# Editing a nanobody against a four-helix bundle

The target is a bacterial four-helix bundle protein, possibly one domain of a larger chain.

Target sequence: MAHLKLDELVVYRRSEELADHCWNLVWAWDSFARETVGRQLIRAADSIGANIAEGFGRASTADNQRFVRIARGSLYEVRHFLRRADARGLVGEREKKRLREITCELPRLLNGYLRSLKCASVVAEQGP

Starting nanobody: QVQLVESGGSLVQPGGSLRLSCAASGRDLDDYVFGWFRQAPGKEREFVAAIKWSTGGTNYADSAKGRFTLSRDNTKNTVYLQMNSLKPDDTAVYYCAALELWSGLIIEENFAYWGQGTQVTVSS

Backbone model:
Amino acid sequence: MAHLKLDELVVYRRSEELADHCWNLVWAWDSFARETVGRQLIRAADSIGANIAEGFGRASTADNQRFVRIARGSLYEVRHFLRRADARGLVGEREKKRLREITCELPRLLNGYLRSLKCASVVAEQGP
Amino acid sequence: QVQLVESGGSLVQPGGSLRLSCAASGRDLDDYVFGWFRQAPGKEREFVAAIKWSTGGTNYADSAKGRFTLSRDNTKNTVYLQMNSLKPDDTAVYYCAALELWSGLIIEENFAYWGQGTQVTVSS
């Protein structure tokens, strides 16, 4: 069986892309916004990839799936803080459109990854 | 795609002020971050300040904070760098550059469009 690397995992790459877009968003805010909502947004965004990576390094599929669900929780935190930033006039229309595309796609990728781990676990138990 | 023309570089005395201009031409300027970089003799090029066209939000290098102000004029499609309290260490060729939003992180390596540079010299 081919050995999949973390940086080849699509959900991981897209989580990094979302985090980089959040970084670019916060980058030009005033210091009050950066140190408050900006700090929380960046922490949540980076946590998505961090939890995917943590799960990937775990010995059991069950542990991996648990961390991927934690990553999904961090994605909902990102959506929350983006909503709060938008309400405070910190998100331009083009930034909002781009971020919406990624934040709508990433839950599907996370859920697909979770399903692939479940299917892989079932097949491994049935193998020789 | 965007084209950039800098102007305003000059010789000034320490403590003086100077305003650099970067005229941008192209479509959809709202899709760009515009930055100023500088390169002093014998040194690597360094970031000075940048502005998101769409929001007017700015970010400054530590060396520029408190002394330099970046702004834009939507009617003239021009970015301005107001430099106050100039020091000999500010002597450099100043470059205007542009980065397309969403092409990657806002770092020098991702700025794809560059002007020809304008010389600023601070000496007595």

The site spans two helical stretches of the target, D20 to W27 and E93 to R98, plus the loop residues A28 and G92. The nanobody meets it mainly through its binding loops, CDR1, CDR2 and CDR3. Numbering runs sequentially along each chain, with no antibody scheme. Every structure and binding change here is computed, not measured.

## The loops around target W23, N24 and W27

Is K52→W + G57→W + L105→P predicted to bind more weakly than the start, or more strongly? In CDR2, K52 hydrogen-bonds to the backbone of target N24 and L25, salt-bridges to E95 and touches A28, which G57 grazes. CDR3's L105 rests on target D20 and W23.

Weaker, most likely. W52 lies against target W27 and A28, W57 reaches A28, L90 and V91, and P105 keeps only D20. The added bulk may not repay the lysine's lost polar bonds.

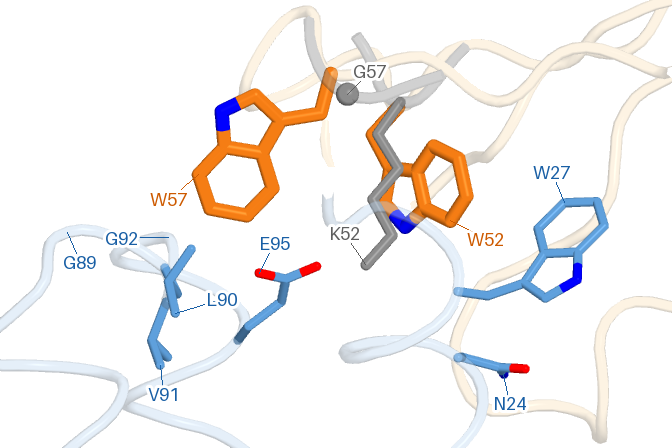
K52→W and G57→W near target N24, W27 and E95, with old side chains gray, new ones orange and target residues blue. Here and below, any dashes link polar atoms that lie close in one sampled model; only those that persist from model to model count as bonds in the text.

Is D28→E + L105→F modelled as a worse binder than the start? CDR1's D28 forms a salt bridge with target R94, while L105 spans target D20 and W23.

Yes, worse. E28 preserves the bridge, but F105 loses W23, and the binder's D31 stops packing against R94. A rigid ring may fit poorly here, though either edit could be responsible.

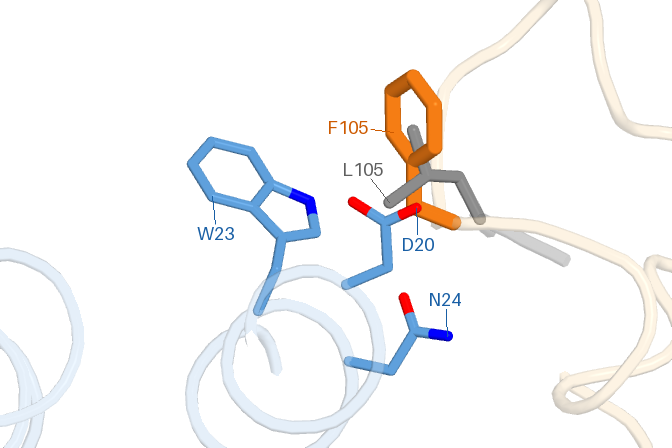
L105→F beside target D20, W23 and N24.

Does E100→N + L105→P make the nanobody stick better in the model? Both edits fall in CDR3, where E100 has no steady target contact and L105 covers target D20 and W23.

Yes, predicted binding improves, and this becomes the best design so far. N100 stays unengaged and P105 touches only D20, but the binder's L101 now packs against target N24 and hydrogen-bonds to it through its backbone. Proline may stiffen the loop, or shedding a charge may help; the two edits aren't separated.

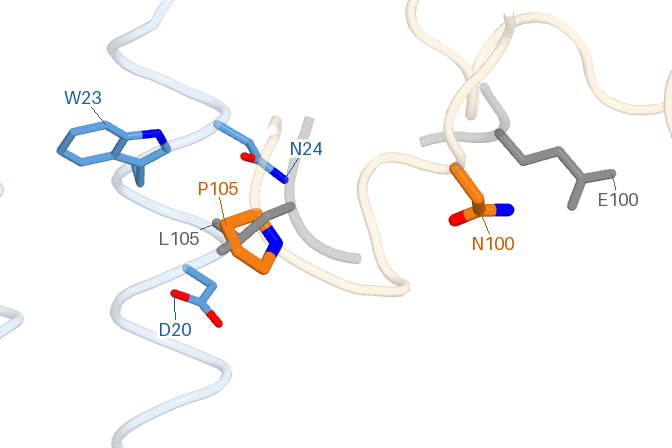
L105→P and E100→N with target D20, W23 and N24.

## The charged patch at target R94, E95 and R98

Would D30→E + V33→A + S54→D be expected to mature affinity? In CDR1, D30 now only brushes target R94 and V33 leans on target W27. CDR2's S54 makes no lasting contact.

Yes, predicted affinity rises, and all three edits carry forward. E30 packs against R94, D54 packs there too and hydrogen-bonds to its backbone, and A33 lets go of W27. Acids plausibly suit this arginine-rich patch, although no single edit can claim the gain.

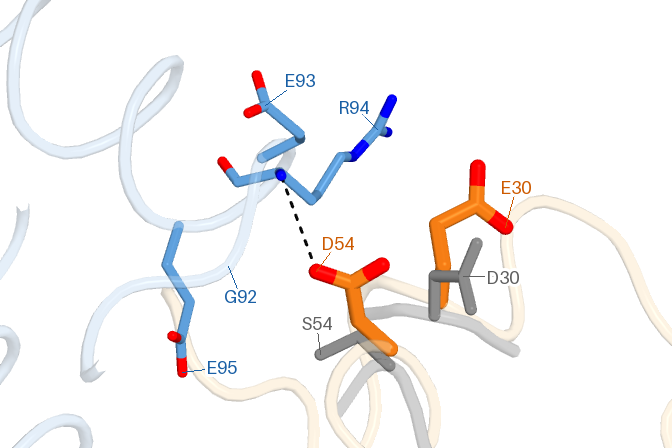
S54→D and D30→E near target R94 and E95.

Would D54→T + W102→Q likely bind more weakly than the best design so far, or more strongly? D54 holds target R94, and CDR3's W102 lies across target H21, E95 and R98.

Far weaker, by prediction. T54 loses steady contact, Q102 offers only a hydrogen bond to R98, and the binder's D31 loses its salt bridge to R98. Giving up both the acid and the broad ring probably loosens this whole side.

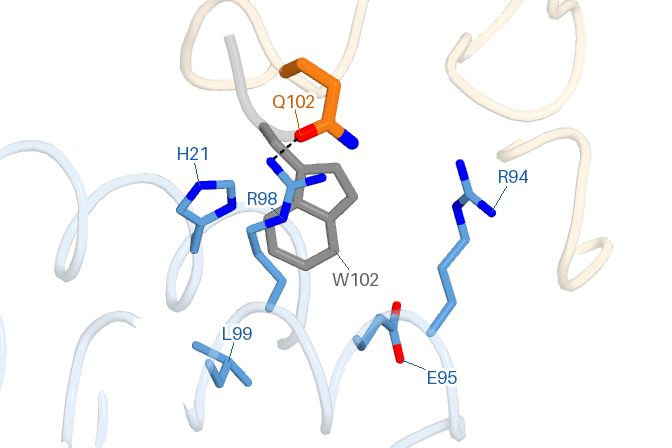
W102→Q among target H21, E95 and R98.

## CDR2 and CDR3 around target N24

Is K52→Q + G57→L + I106→P computed to be a worse binder? K52 links target N24, L25 and E95, and G57 skims target A28. I106 packs against target N24 and W27, with a backbone hydrogen bond to N24.

Yes, far worse. The model cannot place this mutant reliably, so there are no new contacts to read. Glutamine lacks lysine's charge and proline lacks a backbone NH, and either might undermine the hold on the target.

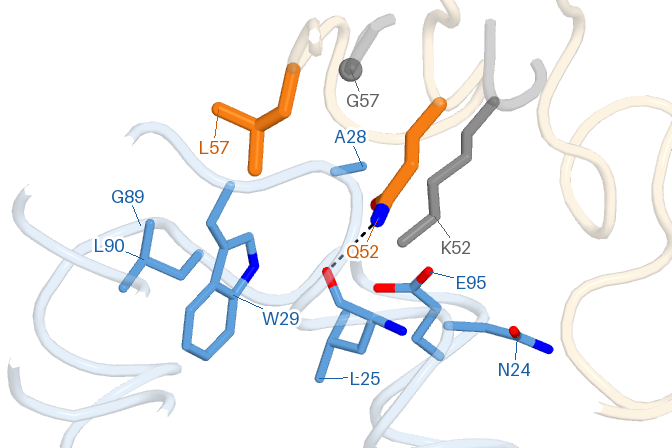
K52→Q and G57→L near target N24, L25, A28 and E95.

Does L101→I + I107→K improve predicted binding? L101 has packing and a backbone hydrogen bond with target N24, while I107, also in CDR3, has no stable contact.

No, predicted binding stays roughly level, and neither edit is kept. I101 retains the hydrogen bond without the packing, and K107 stays unengaged. A bond made by the backbone can plausibly survive a modest side-chain swap.

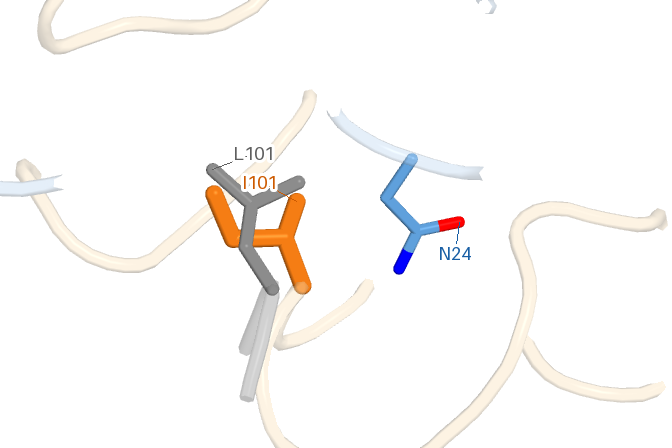
L101→I next to target N24.

Would A50→M + W102→Y + G104→S count as affinity-maturing in the model? CDR2's A50 touches target W27, W102 covers target H21, E95 and R98, and G104's backbone bonds to target N24.

No, it erodes predicted affinity. M50 and S104 maintain their predecessors' contacts, but Y102 reaches only R98. The smaller ring is a suspect, though crowding from the other two edits could also contribute.

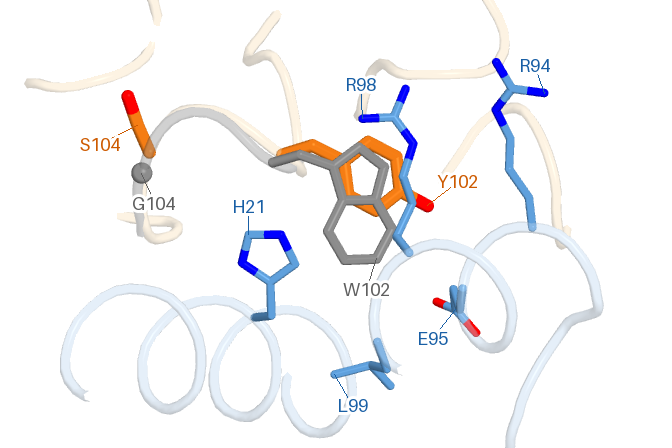
W102→Y with target H21, E95 and R98.

Is W53→L + I107→K expected to bind more weakly than the best design so far, or more strongly? Neither CDR2's W53 nor I107 touches the target consistently.

Probably neither, so the design stands. The replacements also stay clear, but their neighbors shift: D54 gains a salt bridge to target R98, W102 slips off target H21 and E95, and L101 loses its bond to target N24. These changes may offset one another, so W102's narrower reach need not always be costly.

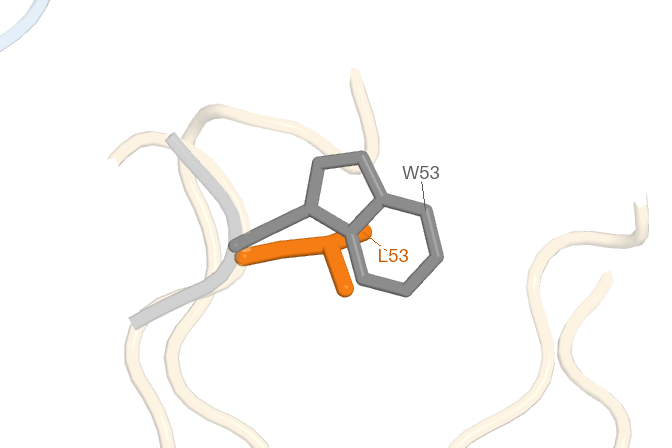
W53→L, with no target residue close enough to draw.

Is K52→I + D54→S + P105→T worse at binding, as modelled? K52 bonds to target N24, L25 and E95, D54 to the backbone of target R94, and P105 sits against target D20.

Yes, worse. I52 settles on target W27 and A28, S54 merely grazes E95, and T105 adds W23. As with tryptophan at 52, nonpolar packing seems a poor trade for polar bonds, though D54's hold goes too.

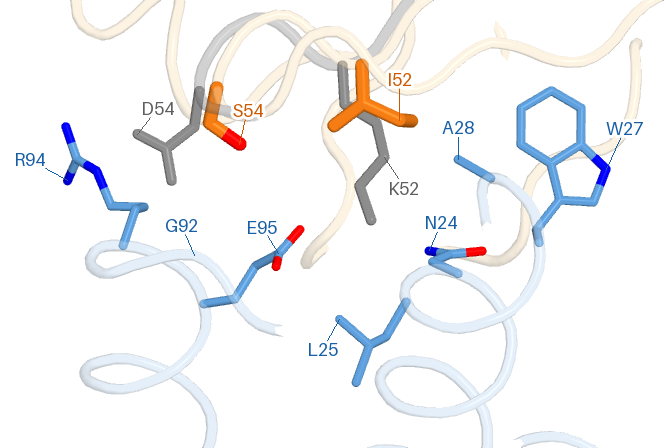
K52→I and D54→S near target N24, W27, R94 and E95.

## The edges of the site, from target D20 to R98

Does D31→E + L101→R + P105→N help the nanobody stick in the model? CDR1's D31 salt-bridges to target R94 and R98, L101 engages target N24, and P105 meets target D20.

No, predicted binding is far worse, and no trustworthy pose emerges. A longer acid might misalign the bridges, or the new arginine might repel the target's own, but contacts can't settle the cause.

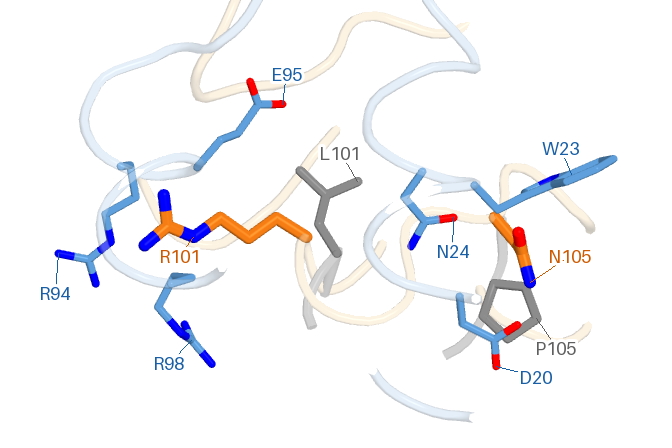
P105→N and L101→R laid onto the earlier design's pose, with target D20, N24, R94 and R98.

Would K52→A + D54→S + S103→G be predicted to mature affinity? K52 and D54 supply CDR2's bonds to target N24, L25, R94 and E95, whereas CDR3's S103 has no regular partner.

No, computed affinity falls. A52 hardly reaches target A28, S54 hydrogen-bonds to E95 instead of R94, G103 stays free, and framework residue F47 leaves target W27. The serine's new bond apparently cannot replace what the two charged residues supplied.

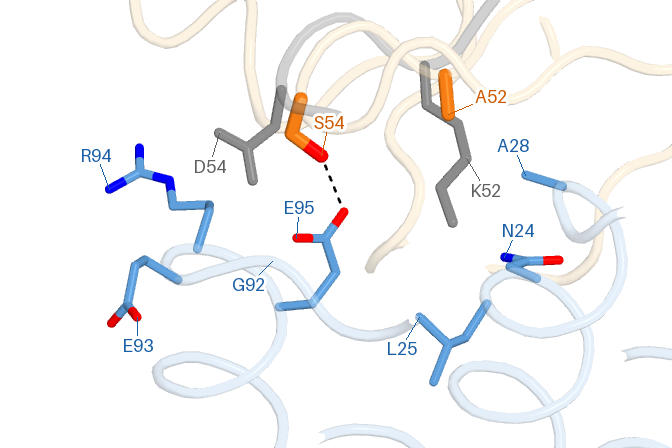
K52→A and D54→S near target N24, L25, R94 and E95.

Would N59→V + P105→T be expected to weaken binding, or strengthen it? CDR2's N59 packs against target W27 and hydrogen-bonds to its backbone, while P105 touches target D20.

Probably neither, and the edits are set aside. V59 trades the hydrogen bond for contact with target A28, T105 adds target W23, and the binder's F47 loses W27. Threonine seems tolerable at 105, which points toward positions 52 and 54 in the earlier mutant containing it.

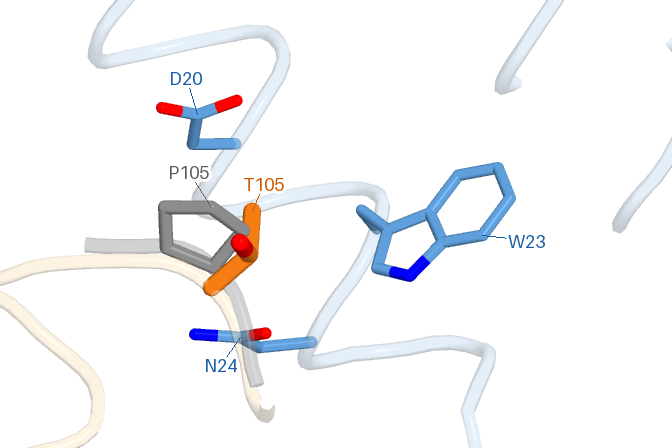
P105→T beside target D20, W23 and N24.

## CDR2 beside target G92 and E95

Is D28→L + T55→P predicted to bind worse than the best design so far? The binder's D28 by now only skims target R94, and CDR2's T55 lightly touches target G92 and E95.

Yes, worse. L28 has no steady contact, while P55 packs more closely on G92 and E95. The contacts don't explain the drop; a lost charge near R94 or a strained loop might.

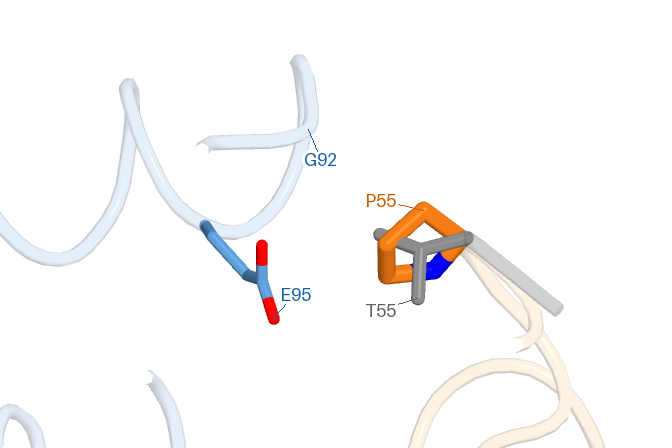
T55→P against target G92 and E95.

Does K52→R + P105→V give a tighter modelled binder? K52 pairs with target E95 and bonds to the backbone of N24 and L25, while P105 rests on target D20.

No, predicted binding worsens. R52 keeps the salt bridge and the N24 bond and packs on A28 and E95, but loses L25. V105 adds target W23. Lysine's shape may matter as well as its charge, although valine could share the blame.

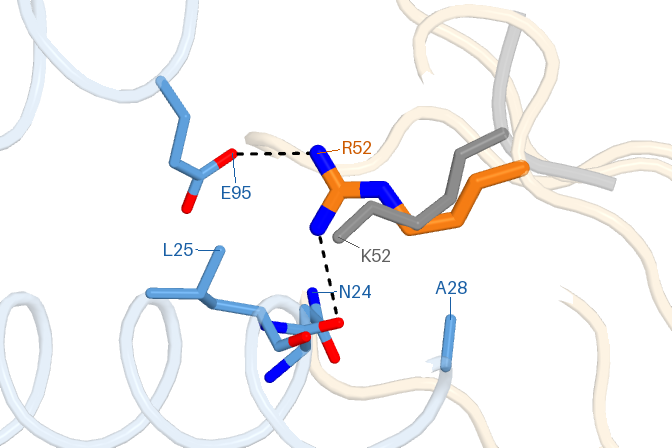
K52→R among target N24, L25, A28 and E95.

## What this target wants

The best design overall carries D30→E + V33→A + S54→D + E100→N + L105→P. It is predicted to bind far better than the start, with a confidently modelled interface.

Final nanobody: QVQLVESGGSLVQPGGSLRLSCAASGRDLEDYAFGWFRQAPGKEREFVAAIKWDTGGTNYADSAKGRFTLSRDNTKNTVYLQMNSLKPDDTAVYYCAALNLWSGPIIEENFAYWGQGTQVTVSS

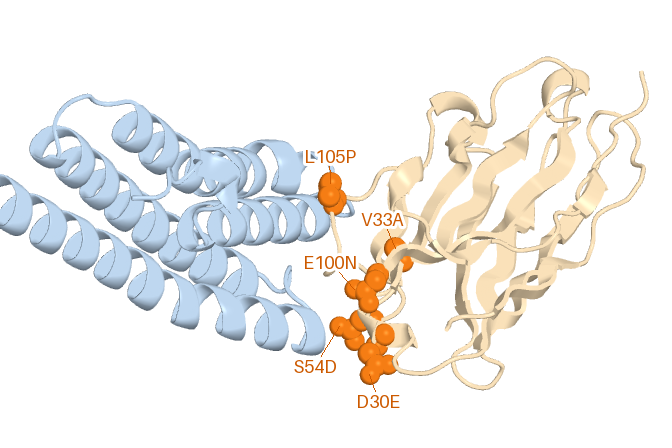
The final complex, with the target pale blue, the binder pale orange and side chains that differ from the start as orange spheres.

The predictions favor acids at binder positions 30, 31 and 54, facing target R94 and R98, and lysine at 52, linking target E95 to the backbone of N24 and L25. They favor tryptophan at 102, over target H21, E95 and R98. CDR3 should present the backbones of 101, 104 and 106 to target N24, with proline or perhaps threonine at 105. The binder's F47, A50, N59 and I106 surround target W27.

Binder positions 53, 59 and 107 appear forgiving. Every mutant replacing K52, D54 or W102 fares worse in the model, though always with other edits alongside. The predictions argue against giving up those residues, especially swapping their polar bonds for extra nonpolar packing, and urge caution with proline at 106 or arginine at 101.